# Side-chain choices in a minibinder for a TIGR02444 family protein

The target was a TIGR02444 family protein from Alteromonadaceae.

Target sequence: MNLNADTFWQYSLEIYGRDGVSEQALLLQDEFQVNVNMLLLLCWCLDNGMIVTLNQWQVLHAAIADTDTQLASHRGKRRDAKAASPFNQKAYEALKQEELAIEMQQQEALTTMFNRLTVESVPVKGVNGSVAGFVNLFKLRQQPAAVKRITAVIQSLQAGQ

Starting minibinder, 63 residues: NFTPLEERFYRAFRREYEALKRAGESQSALDDLPIPYMVKMFLAGVSYRGFDRIVNKVRKEFA

Computed backbone of the complex, before any changes:
Amino acid sequence: MNLNADTFWQYSLEIYGRDGVSEQALLLQDEFQVNVNMLLLLCWCLDNGMIVTLNQWQVLHAAIADTDTQLASHRGKRRDAKAASPFNQKAYEALKQEELAIEMQQQEALTTMFNRLTVESVPVKGVNGSVAGFVNLFKLRQQPAAVKRITAVIQSLQAGQ
Amino acid sequence: NFTPLEERFYRAFRREYEALKRAGESQSALDDLPIPYMVKMFLAGVSYRGFDRIVNKVRKEFA
Repeated sequence: MNLNADTFWQYSLEIYGRDGVSEQALLLQDEFQVNVNMLLLLCWCLDNGMIVTLNQWQVLHAAIADTDTQLASHRGKRRDAKAASPFNQKAYEALKQEELAIEMQQQEALTTMFNRLTVESVPVKGVNGSVAGFVNLFKLRQQPAAVKRITAVIQSLQAGQ
Repeated sequence: NFTPLEERFYRAFRREYEALKRAGESQSALDDLPIPYMVKMFLAGVSYRGFDRIVNKVRKEFA
């Protein structure tokens, strides 16, 4: 199955807009260093019966390393601009637009690499082994709080059906 | 003692764990199996402590 970047972006907007999802995703990012675009790809895989292994998650994570570095630096600048005194609305909005462009670049890299992988497909949607690799990649095995937040995001997938 | 919900998860997890062991799956596969079950149990309202008790009981049974 091919996942083009536009399809993934539209899927991501839908999932992220569901009640409570953005809050859980940001907490996962801030507290546990979970990449939100990879979390959204996990959601897509569970919705589509795709089983991603730890090795495949590692390849996907490596493919976005450059944009991850850019986002980490850029988010620091945006946070500083939001806290600035005096506050410069125009500069803040420009930083937000630049951050969005980097997010879209990250999704392009992620979907491009995903389409090169041979990912196991199963006919049953829902929680599958992709979650084990994802949890291991982000070192969350001993972090039940993080797994609870991931579960809350996954729960939103069922509500959308 | 397990609640009825915990008992259902215990039986499902034990069955799958046993199947992996009998198939000669790696220790890595056995160690990873609890992770999707943790998510499934949380979705159903089982606490982390309930999950932990279930996994430890099964691990002891097949040690």

The site on the target was largely helical. It offered a nonpolar surface that included Val131, Ala132, Val135, Pro144 and Val147, alongside the polar Asn136, Lys148, Thr151 and Gln155. Target loops contributed Val127 and the positively charged Arg141. The binder met this surface mainly through its second helix.

All structures and outcomes described here were computed, so the verdicts reflect predictions and no measurement of affinity. Each mutant was made from, and compared with, the current lead, meaning the best design up to that point.

## 1. Y48I

Tyr48, in the binder's third helix, rested against target Pro144. With isoleucine there, predicted affinity decreased sharply. The mutant could not be placed reliably on the target, so its contacts were uncertain. A short, branched side chain may have been a poor substitute for an aromatic ring lying against proline.

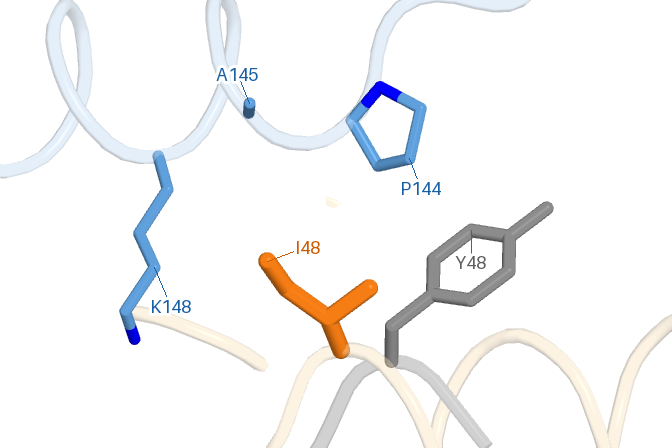
Y48I near target Pro144, Ala145 and Lys148, with the old side chain gray, the new one orange and target residues blue. Only one of the repeated predictions is pictured each time, with dashes for its possible hydrogen bonds; the discussion ignores those that don't recur across predictions.

## 2. V39A

This mutation trimmed Val39 in the binder's second helix, which contacted target Val127 and Thr151. The result was a much poorer predicted binder. Alanine still reached Val127 but lost Thr151, probably leaving the interface underfilled despite a new contact between binder Met38 and target Pro144.

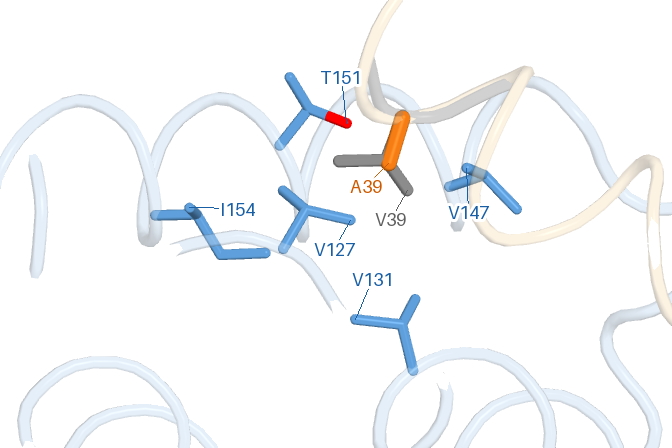
V39A among target Val127, Val131, Val147, Thr151 and Ile154.

## 3. M38A

The neighboring binder residue, Met38, lay against target Val147. Its replacement by alanine was strongly disfavored by the calculation. The remaining methyl group only grazed Val147, suggesting that methionine's length was needed to cover this nonpolar spot.

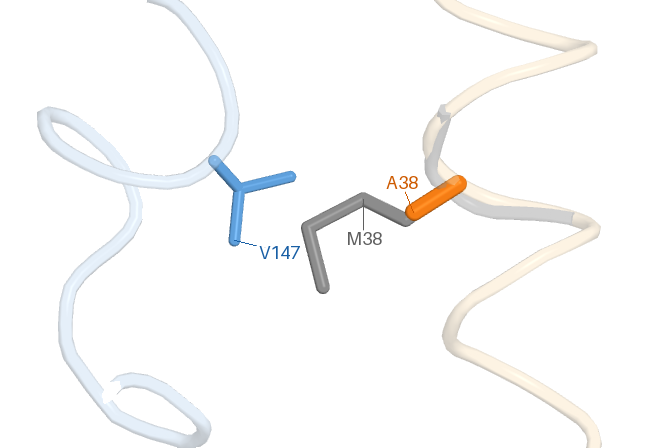
M38A beside target Val147.

## 4. D52R

Asp52, in the binder's third helix, had no persistent contact with the target. Reversing its charge with arginine was predicted to be beneficial, and the mutant became the current lead. Arg52 made no lasting contact either, so the interface contacts did not explain the gain.

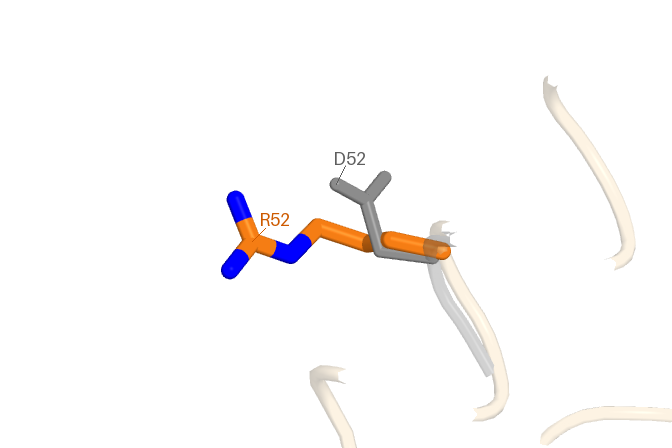
D52R, with no target residue near enough to be drawn.

## 5. L43M

Leu43, on the binder's second helix, touched target Thr151 and Gln155. Exchanging it for methionine caused a large predicted loss. No dependable model of the complex emerged, though one possibility is that branched leucine held a shape that the more flexible methionine could not.

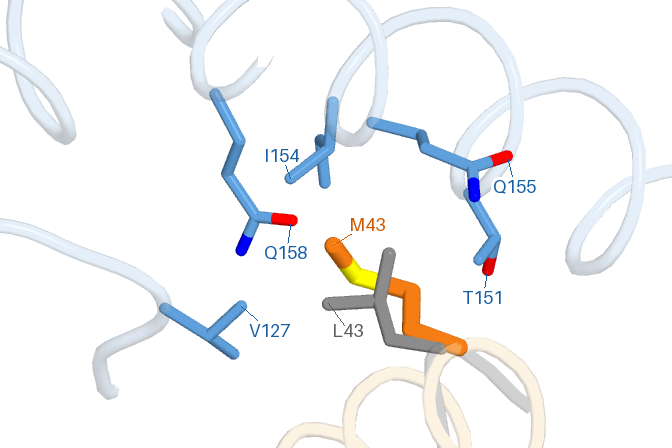
L43M overlaid on the earlier design's pose, with target Val127, Thr151, Ile154, Gln155 and Gln158.

## 6. K40H

Histidine replaced Lys40, which leaned on target Val127 from the binder's second helix. Predicted affinity decreased greatly. His40 still touched Val127, so no missing contact accounted for the result. Lysine's flexible carbon chain or its positive charge may have mattered.

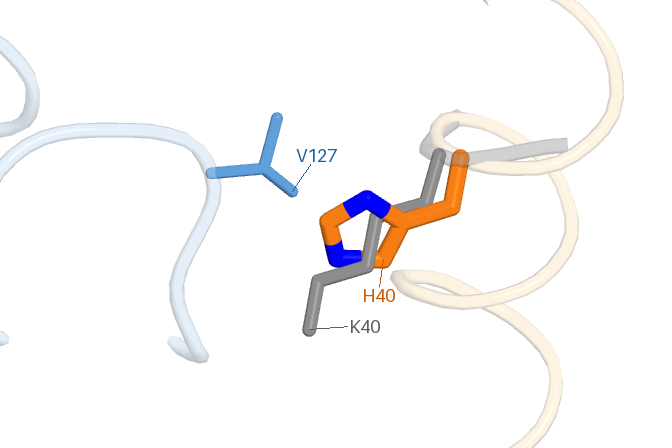
K40H next to target Val127.

## 7. P34E

Pro34, in the binder's second helix, had no regular partner on the target. Glutamate at this position gave a better predicted binder, and the mutation joined D52R in the current lead. Glu34 formed a salt bridge with target Arg141, and binder Ile35 also came against that arginine. Another negative charge near this basic residue was the likely benefit.

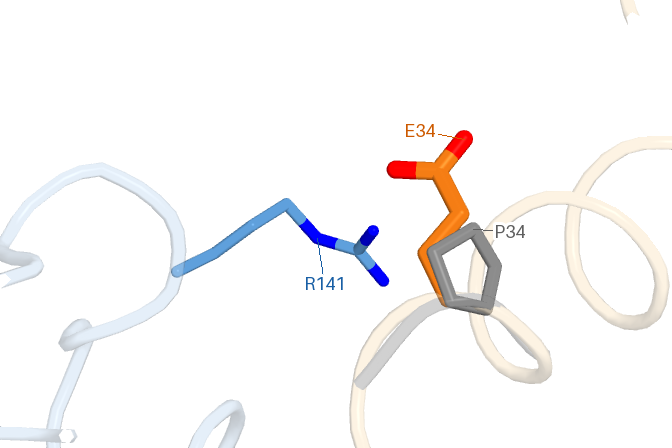
P34E with target Arg141.

## 8. V39L

Binder Val39, which sat against target Val127 and Thr151, was enlarged to leucine. The calculation strongly disfavored the change. Leu39 touched target Val127, Val131 and Val147, but not Thr151. Since alanine had also fared badly, the position appeared to require valine's particular size and shape.

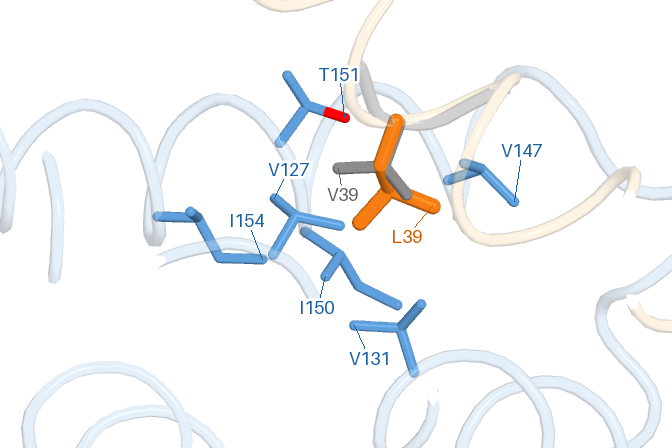
V39L among target Val127, Val131, Val147, Ile150, Thr151 and Ile154.

## 9. F42I

Phe42, on the binder's second helix, spanned target Val147, Lys148 and Thr151. Isoleucine in its place was predicted to be highly deleterious. It kept Lys148 and Thr151 but lost Val147, while binder Ile35 parted from target Arg141. Hydrophobicity alone was apparently insufficient without the ring's reach.

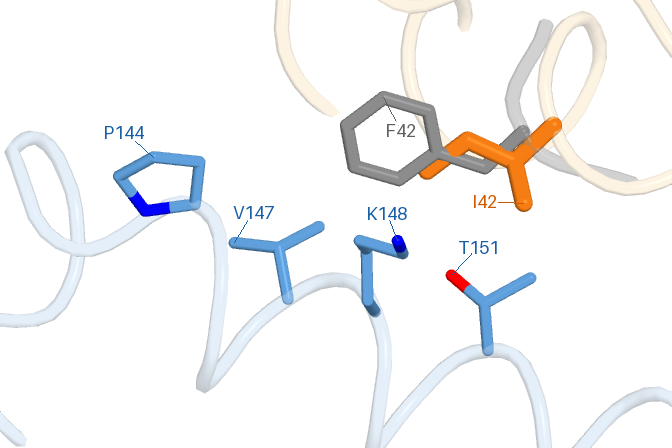
F42I facing target Pro144, Val147, Lys148 and Thr151.

## 10. F42A

Alanine removed the same binder ring from target Val147, Lys148 and Thr151. A large predicted loss followed. Ala42 merely brushed Thr151, and binder Pro36 lost contact with target Val131. Both substitutions pointed to a need for a broad side chain here.

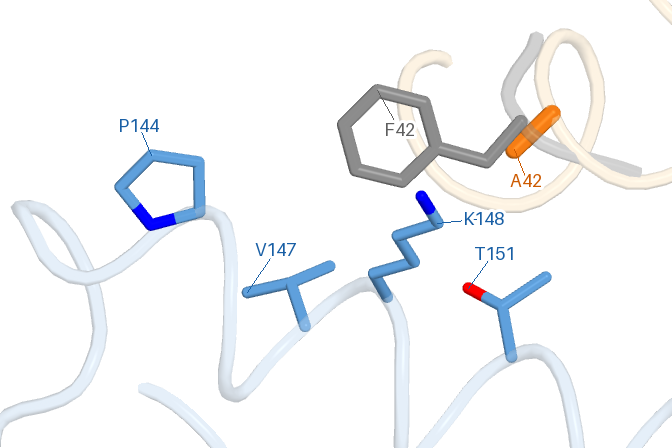
F42A facing target Pro144, Val147, Lys148 and Thr151.

## 11. P36W

Pro36, in the binder's second helix, nestled against target Val131. The tryptophan mutant was a far poorer predicted binder. Trp36 contacted target Val127 and Asn128 instead, and Val131 exchanged binder Ile35 for Val39 as a partner. Target Arg141 moved its salt bridge from binder Asp32 to Asp31, losing its backbone hydrogen bond with the latter. The bulky indole probably forced a less favorable fit.

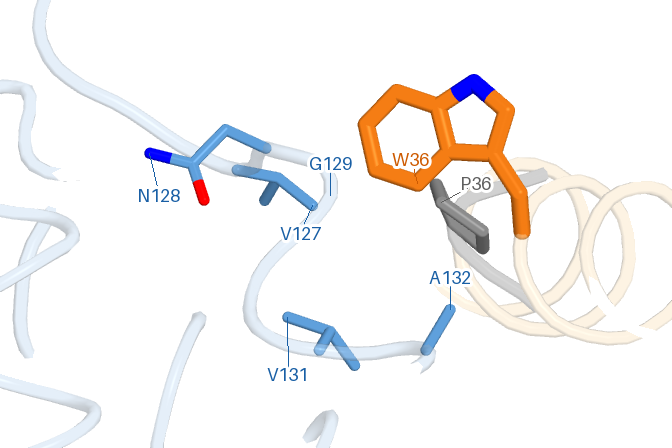
P36W near target Val127, Asn128, Gly129, Val131 and Ala132.

## 12. Y48E

Glutamate replaced binder Tyr48, the partner of target Pro144. Predicted affinity decreased. Glu48 retained that contact and added a salt bridge with target Lys148, which may have repaid only part of the cost of removing the ring.

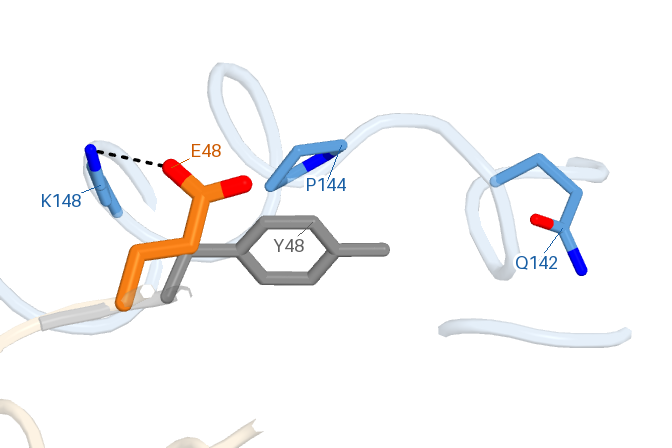
Y48E with target Gln142, Pro144 and Lys148.

## 13. K40Y

Binder Lys40, in contact with target Val127, was changed to tyrosine. This mutant was heavily disfavored by the calculation. Like histidine, tyrosine preserved the contact, leaving the cause unclear, although both rings sacrificed lysine's flexibility and dependable positive charge.

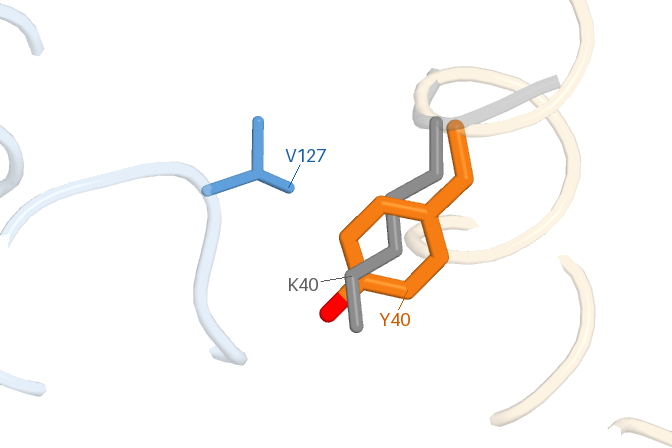
K40Y next to target Val127.

## 14. Y48M

Methionine took the place of binder Tyr48 against target Pro144. The mutation was predicted to be strongly deleterious. Met48 still reached the proline, so touching it was evidently not enough. Together with isoleucine and glutamate, this suggested a preference for tyrosine's flat ring.

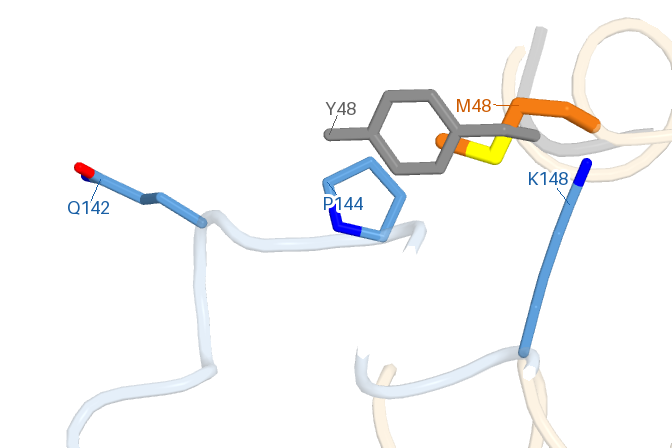
Y48M with target Gln142, Pro144 and Lys148.

## 15. P36V

Binder Pro36, which rested on target Val131, was changed to valine. Predicted affinity increased, and the mutation was carried into the current lead. Val36 lightly touched target Val127, Asn128, Gly129, Val131 and Ala132. Binder Asp32 gained contact with Ala132, while binder Val39 lost target Thr151.

Target Arg141 again switched its salt bridge from binder Asp32 to Asp31. Because tryptophan had done the same, that switch alone could not explain the gain. More plausibly, compact valine fitted along the target surface where tryptophan crowded it.

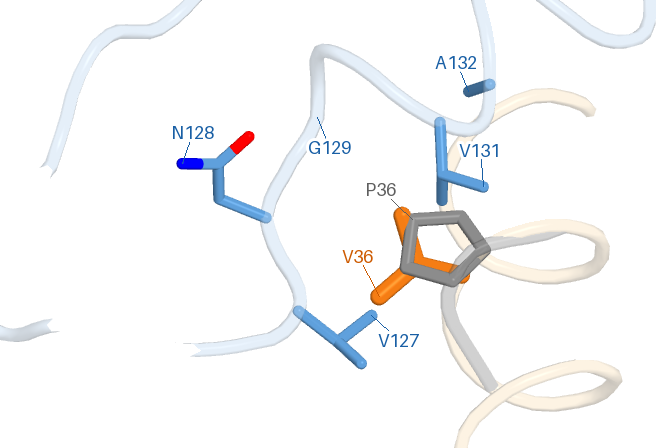
P36V near target Val127, Asn128, Gly129, Val131 and Ala132.

## 16. M38F

Phenylalanine replaced binder Met38, which covered target Val147. The predicted loss was large. Phe38 reached both Val147 and Lys148, and binder Val39 regained target Thr151, but binder Phe42 lost Val147. Target Arg141 also lost its salt bridge with binder Glu34, although it was no longer near the like charge of binder Arg59. The rigid ring may have competed with Phe42 and shifted the helix.

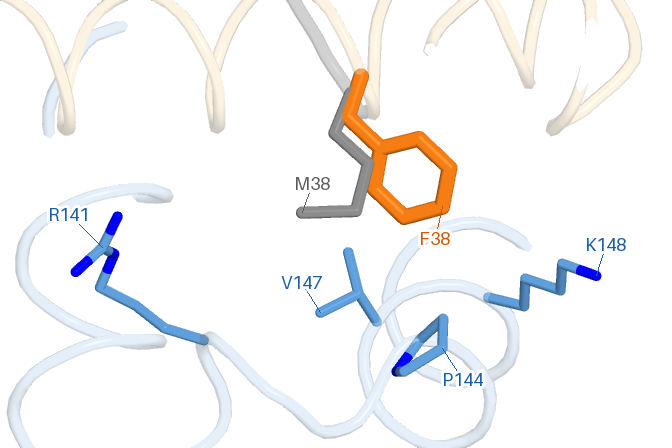
M38F with target Arg141, Pro144, Val147 and Lys148.

## What this target wanted from a binder

The best design combined P34E, P36V and D52R. It was a far better predicted binder than the starting design, and its interface was modelled with confidence.

Final sequence: NFTPLEERFYRAFRREYEALKRAGESQSALDDLEIVYMVKMFLAGVSYRGFRRIVNKVRKEFA

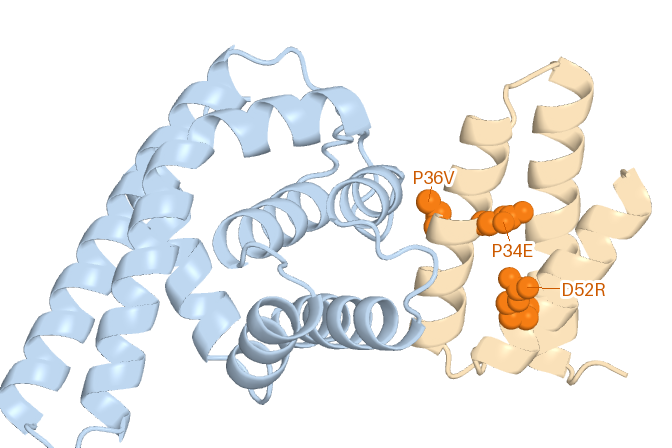
The final complex, with the target pale blue, the binder pale orange and the side chains changed by P34E, P36V and D52R as orange spheres.

The predictions favored an acidic patch on the binder's second helix, with Asp31 and Glu34 pairing with target Arg141 and Asp32 hydrogen bonding to target Asn136. Beside it, binder Ile35 lay against target Ala132, Val135 and Arg141. Of these four binder positions, only 34 was varied.

Further along the binder, the calculations preferred closely sized nonpolar side chains: compact valines at 36 and 39 near target Val127 and Val131, flexible Met38 on target Val147, aromatic Phe42 across target Val147, Lys148 and Thr151, and branched Leu43 against target Thr151, Ile154 and Gln155. They also favored keeping binder Lys40 on target Val127 and binder Tyr48 on target Pro144, and placing arginine at binder position 52, away from direct contact.

According to the predictions, the changes to avoid were alanine at 38, 39 or 42, loss of the ring at 42 or 48, and new aromatic rings at 36, 38 or 40. Even the conservative V39L and L43M were strongly disfavored, suggesting that fit mattered more than simply adding nonpolar contact.